# Fitting a minibinder to a 2-oxoglutarate-dependent ethylene/succinate-forming enzyme

The surface this binder covers combines an exposed strand edge, a largely nonpolar patch beside a helix, and loops bearing charged side chains. It belongs to a 2-oxoglutarate-dependent ethylene/succinate-forming enzyme, of which the sequence here may be one domain. All structures and binding outcomes in this document are computed, not measured experimentally.

Target: MLRMIHYPPRDTATSAEQQGAGAHTDYGCITLLYQDTAGGLQVRDVRGEWIDAPPIDGTFVVNLGDMMARWSNDRYLSTPHRVISPLGVDRYSMPFFAEPHPDTRIECLPGCQSESQPARYPVTTCAEFLLSRFADTYAYRRDQEAS

The 77-residue binder meets this surface with a strand, two helices and several loops.

Starting binder: NGPRFQFTFIFDNPEDEDLEEDNERVVSDAFEIYRLLFRLYRGEDVEEVNEELEEREEELLEIAEKYGYGQFQPIPQ

Folding the sequences together gives this model.
């Protein structure tokens, strides 16, 4: 099942990034990101180095999110990413998020665990996971505003 | 110890005229991996699904090598 979340213009995206300040990962399974020519997107590799993800006409940046990592028992890892706010200029991006039905159980799938890689994450549902991540993000934004 | 993959596909500005086709293939493979995981969720045969996952992973690794480091690669154990 494919689901799309439409981001509103500038103010919503700017607020999320300003309140997030640092690196974050996407919550869902797959993110396709279209970005405008302004640039500034970076991803963090496994060594902690930030790599530029330049906009390339006709392409998407393809990320996996935290739900995919949880479901696959880290067979497919989510990648931290950030946007460096360049010069206070308007930036527009259109992320597309895919996640399963809300009632889907998010637990280590059959074949994704072994004696050497036991299941790492407690069982949840898609809805519970998303709500818990929204709640954590909201609390983080409150703490940032109170500073 | 199965392989783990860092999965973010970033396309540099390569000179290859096939950039858009390769991006479309990465998108397709990402959704195919998602669909294959859903088949495991539904209780389909683990060995059969894993073989298909490995095929998608091999294709993604080949594309990643074409466009450089870091975008899709096995995580060292």

Each variant is made from and compared with the reference, the best design so far, which is initially the starting binder. Changes are always in the binder, and the residues they contact are the target's.

## The strand and the helices beside it

F11H+I33E alters Phe11, which grazes target Pro54, Ile56 and Phe60, and Ile33, which rests on target Tyr76. The variant ranks far worse. No reliable pose emerges, so the cause is uncertain, though burying a carboxylate against an aromatic ring could be costly.

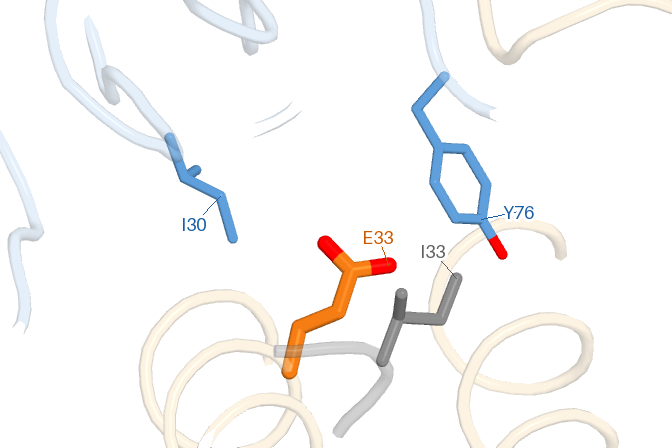
I33E is shown with the old side chain gray, the new one orange, and target Ile30 and Tyr76 blue. In every panel, a dashed line is a polar contact in that particular model; a bond that most other predictions lack is treated as absent in the text.

F9Y+I10K changes Phe9, whose backbone pairs with target Val62, and Ile10, which lies against target Val43 and Ala53. Predicted binding is about the same. Tyr9 only brushes Val62, while Lys10 meets target Asp52, whose opposite charge may offset the lost packing.

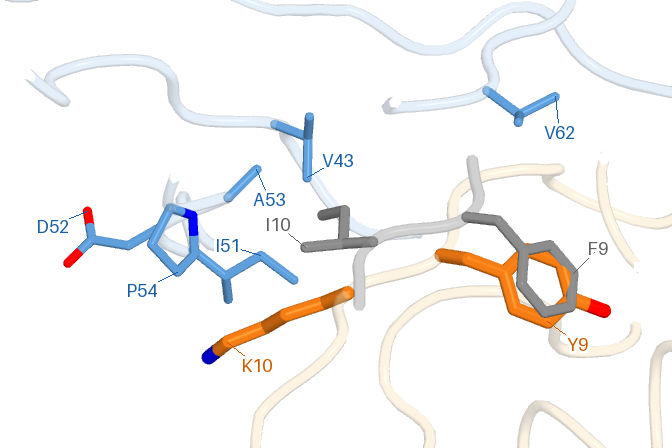
I10K and F9Y appear with target Val43, Asp52, Ala53 and Val62.

F9Y+E54N pairs the same strand change with one at Glu54, on the fringe of target Arg75. The ranking hardly moves. Tyr9 keeps the backbone bond, which needs no particular side chain, and Asn54 hydrogen-bonds to Arg75.

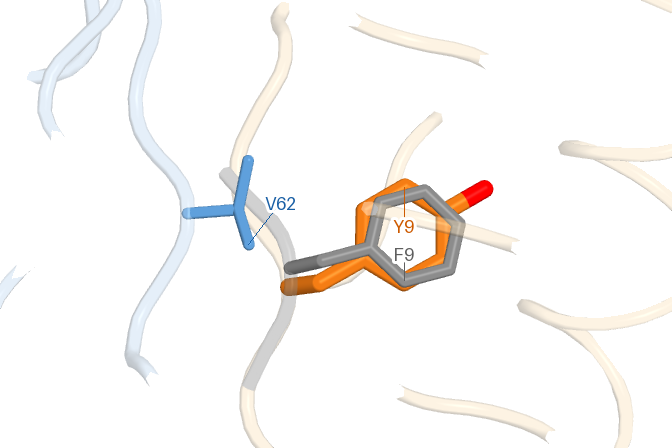
F9Y is shown beside target Val62.

G2S+Y34F alters Gly2, which skims target Gln117, and Tyr34, seated among target Cys29, Ile30, Met68 and Trp71. The pair is computed to be neutral. Phe34 keeps those partners and adds Glu99 and Pro100, suggesting that the hydroxyl is dispensable, while Ser2 makes only glancing contact.

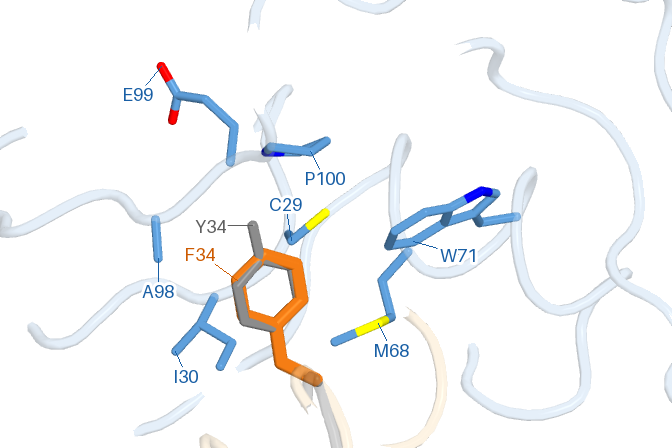
Y34F appears with target Cys29, Ile30, Met68, Trp71, Glu99 and Pro100.

## Around the target's Arg75 loop

V46I+L53F+E54M changes the second helix, where binder Val46 touches target Pro110, Leu53 leans on target Arg75, and Glu54 grazes it. This variant is predicted to bind much worse. Without a dependable pose, contacts cannot explain why.

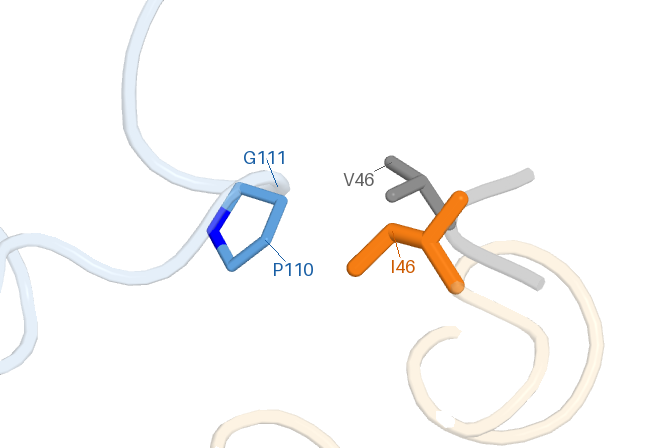
V46I is shown with target Pro110 and Gly111.

F9I+L53F revisits Phe9, paired with target Val62, and Leu53, against target Arg75. It ranks level with the reference. Ile9 loses steady contact, while Phe53 reaches both Arg75 and Tyr76. Phenylalanine can apparently fit here, so it is unlikely to explain the previous result alone.

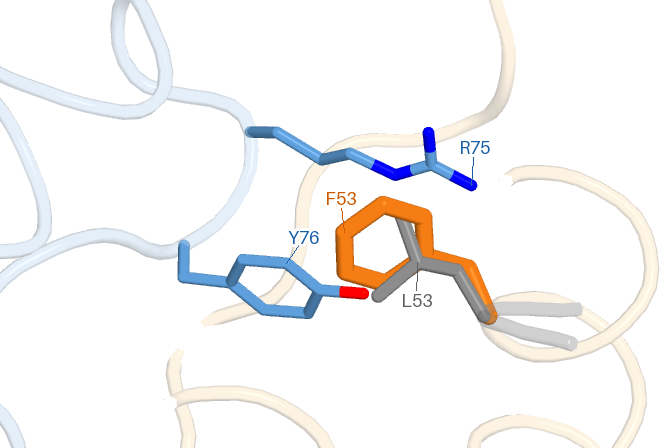
L53F appears beside target Arg75 and Tyr76.

G2L+T8A replaces Gly2, near target Gln117, and Thr8, which touches target Val43 and hydrogen-bonds to Asn63 and Thr79. The pair is predicted to improve binding and becomes the reference. Leu2 lies along target Cys112, Gln113, Ser114 and Gln117, with a backbone hydrogen bond to Gln117, while Ala8 retains only packing against Thr79. The added loop contact may outweigh the lost bonds, but neither change is tested alone.

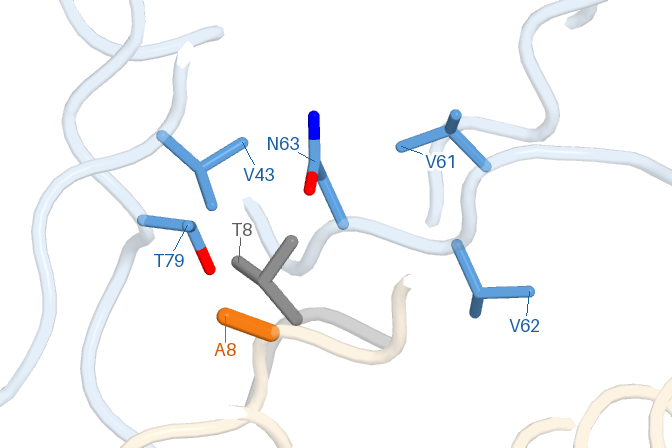
T8A is shown with target Val43, Asn63 and Thr79.

F38R+E57P alters Phe38, against target Trp71, and Glu57, which forms a salt bridge with target Arg75 and a hydrogen bond with Tyr76. It is predicted to destabilize the complex severely. Arg38 still meets Trp71, but Pro57 loses both polar interactions. That loss, helix distortion by proline, or the new charge beside a nonpolar patch could be responsible.

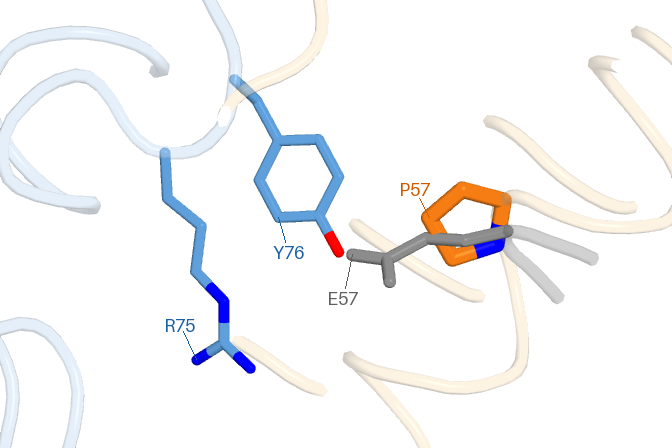
E57P appears with target Arg75 and Tyr76.

L53G+E54K changes Leu53 and Glu54, both next to target Arg75. The result ranks far worse and cannot be placed reliably. Glycine may remove packing and loosen the helix, while lysine may repel the arginine.

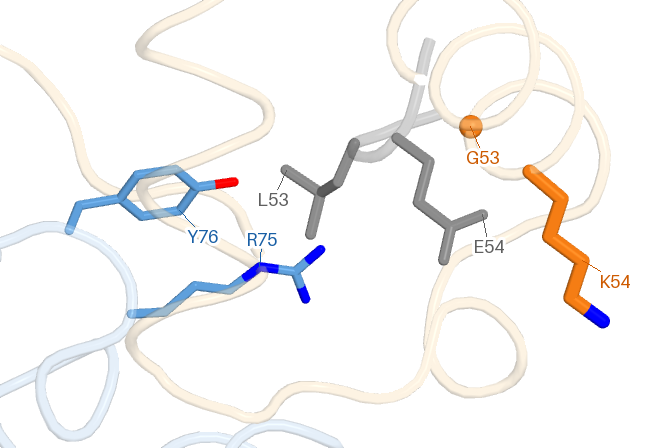
L53G+E54K is overlaid on the reference pose beside target Arg75 and Tyr76.

## The patch around target Trp71

P3G+L37V+E54P replaces Leu37, nestled among target Met68, Trp71, Tyr76 and Leu109, along with Pro3 and Glu54, which both skim target Arg75. The combination is computed to be strongly unfavorable, with no trustworthy pose. Valine and especially proline suit helices poorly, so the binder's own structure may suffer.

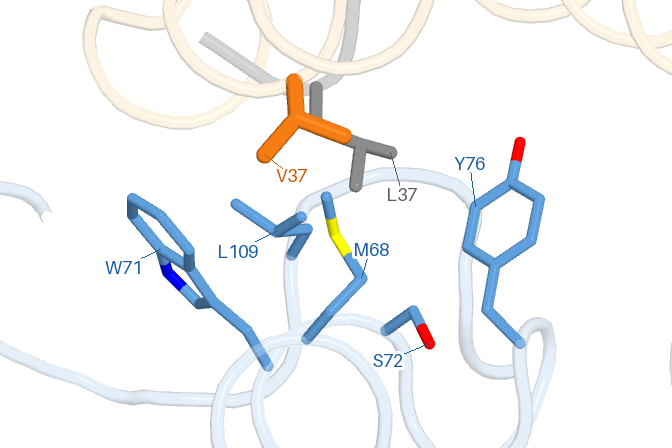
L37V is shown among target Met68, Trp71, Tyr76 and Leu109.

F5Y+L19I+Y34W changes Phe5, backbone-paired with target Arg75 and Leu77; Leu19, against target Ile56 and Thr59; and Tyr34, in the Trp71 patch. Predicted binding is essentially unchanged. Tyr5 preserves the pairing, Ile19 loses Thr59, and Trp34 adds target Ala98, Glu99 and Pro100. The patch seems to have room for a larger ring.

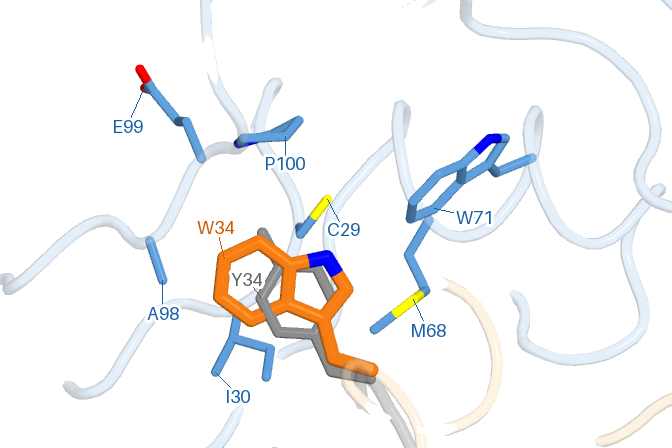
Y34W appears with target Met68, Trp71, Ala98, Glu99 and Pro100.

A8R+L37M+Y41V alters Ala8, on target Thr79; Leu37, in the patch; and Tyr41, which touches target Trp71, Thr104, Arg105 and Leu109 and hydrogen-bonds to the Arg105 backbone. It is predicted to impair binding greatly. Met37 loses target Tyr76, Val41 loses Thr104 and Arg105, and Arg8 adds target Val43 and Asp45. Binder Gln6 also loses its bond to target Arg44, so strand crowding may contribute alongside thinner packing.

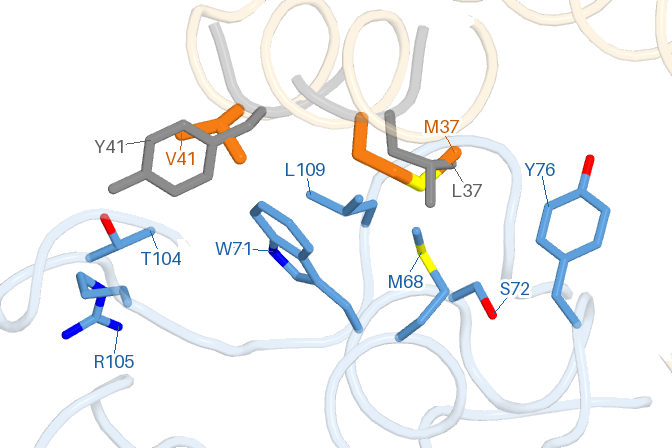
L37M and Y41V are shown with target Trp71, Tyr76, Arg105 and Leu109.

L2G+Y41N+Y69R replaces Leu2, along the target's Gln117 loop; Tyr41, spanning target Trp71 and Arg105; and Tyr69, which has no steady partner. The variant ranks about the same. Gly2 and Arg69 make no lasting contact, and Asn41 keeps only Trp71 and Leu109. Neither Leu2 nor Tyr41 therefore seems essential, although the changes could mask one another.

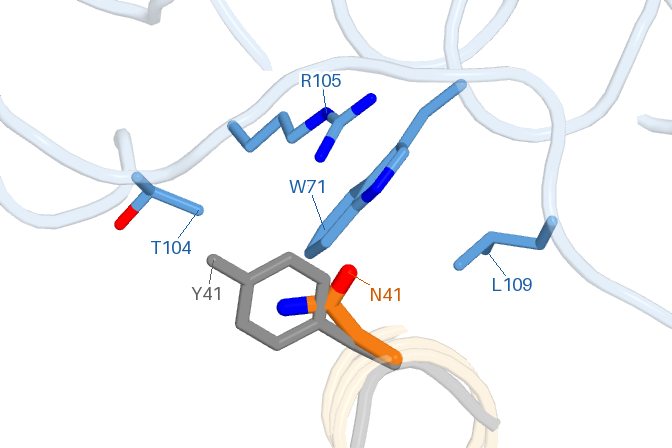
Y41N appears with target Trp71, Thr104, Arg105 and Leu109.

V27L+Y34S+F38L changes Val27, against target Leu32, and Tyr34 and Phe38, both against target Trp71. It is predicted to bind far worse. No convincing pose is found, but removing two rings plausibly leaves the patch poorly covered.

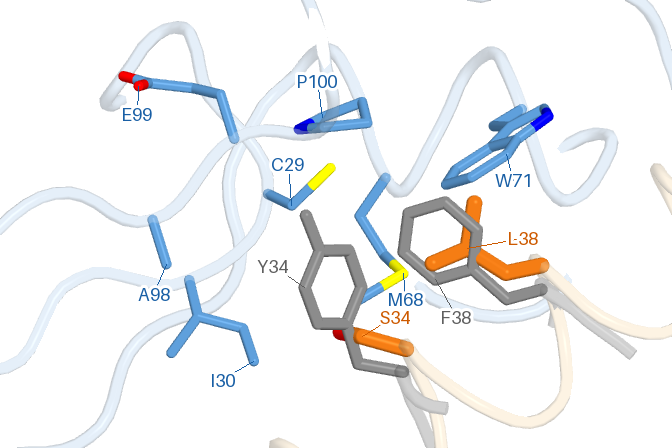
Y34S and F38L are shown with target Cys29, Ile30, Met68 and Trp71.

## The outer loops and the first helix

N23Q+N50Q+Y69R alters Asn23, which touches target Thr59 and hydrogen-bonds to the Phe60 backbone; Asn50, hydrogen-bonded to target Arg75; and the unpartnered Tyr69. The set is predicted to stabilize the complex and becomes the reference. Both glutamines keep the old bonds and add others to the target's backbone, Gln23 at Gly58 and Gln50 at Gly111, probably through their longer reach. Arg69 forms a salt bridge with target Glu49, though it also nears the like-charged Arg47. The gain cannot be assigned to any one change.

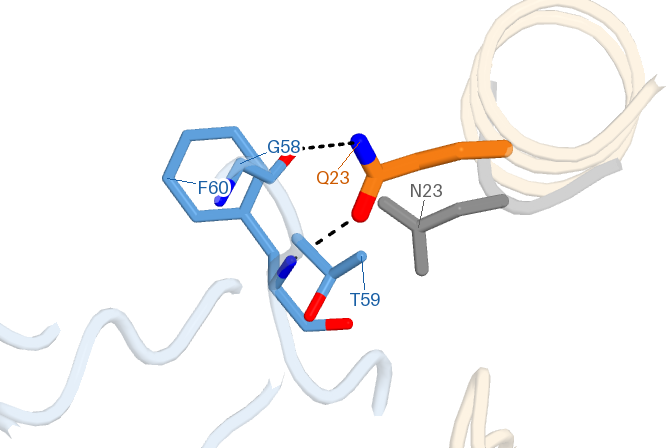
N23Q appears with target Gly58, Thr59 and Phe60.

D18N+V27I changes Asp18, which lacks a steady contact, and Val27, on target Leu32. The effect is computed to be neutral. Asn18 stays unengaged and Ile27 still meets Leu32, suggesting room for an extra methyl group.

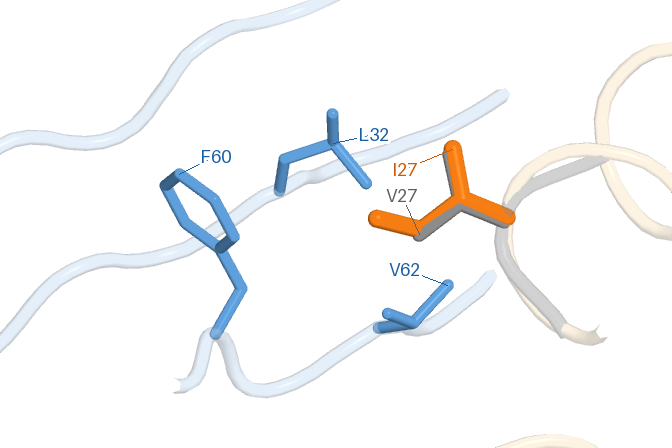
V27I is shown with target Leu32, Phe60 and Val62.

V27I+F38Y combines that change beside target Leu32 with one at Phe38, on target Trp71. It ranks alongside the reference. Both contacts persist, probably because the new side chains resemble the old.

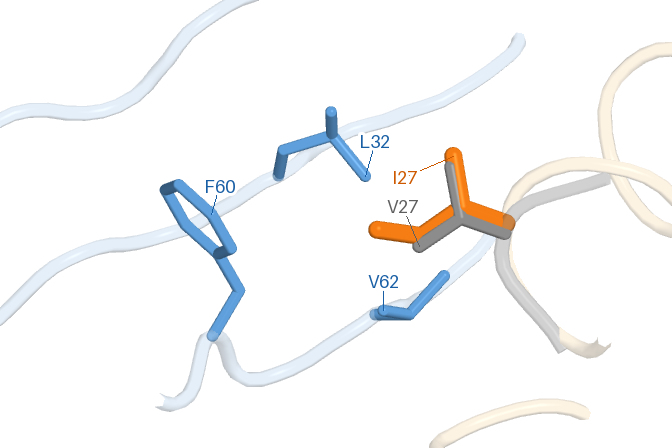
V27I appears beside target Leu32, Phe60 and Val62.

## The whole interface

The best design carries G2L+T8A+N23Q+N50Q+Y69R. It ranks better than the start, and its interface is predicted with confidence.

Final binder: NLPRFQFAFIFDNPEDEDLEEDQERVVSDAFEIYRLLFRLYRGEDVEEVQEELEEREEELLEIAEKYGRGQFQPIPQ

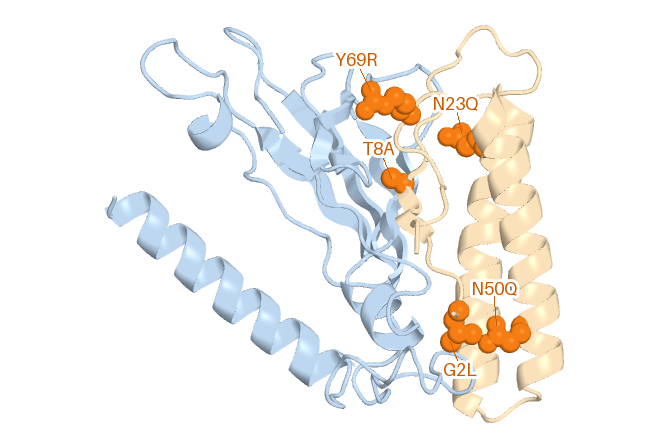
The final complex shows the target in pale blue, the binder in pale orange, and side chains that differ from the start as orange spheres.

The predictions favor a binder strand whose backbone pairs with the target at positions 5 and 9, with some side-chain freedom at 9. Along the first helix they favor nonpolar Ile33 and Leu37, valine or isoleucine at 27, and aromatic rings at 34 and 38 against target Trp71. On the second helix, they support a bulky nonpolar residue at 53 and glutamate at 57, facing target Arg75 and Tyr76. Leucine at 2 with alanine at 8 is favored as a pair, and glutamines at 23 and 50 with arginine at 69 as a group.

The predictions disfavor combinations that put charge at binder positions 8, 33 or 38, strip both rings from 34 and 38, or introduce proline or glycine into the second helix. Because every variant carries several changes, these preferences for individual positions remain inferences.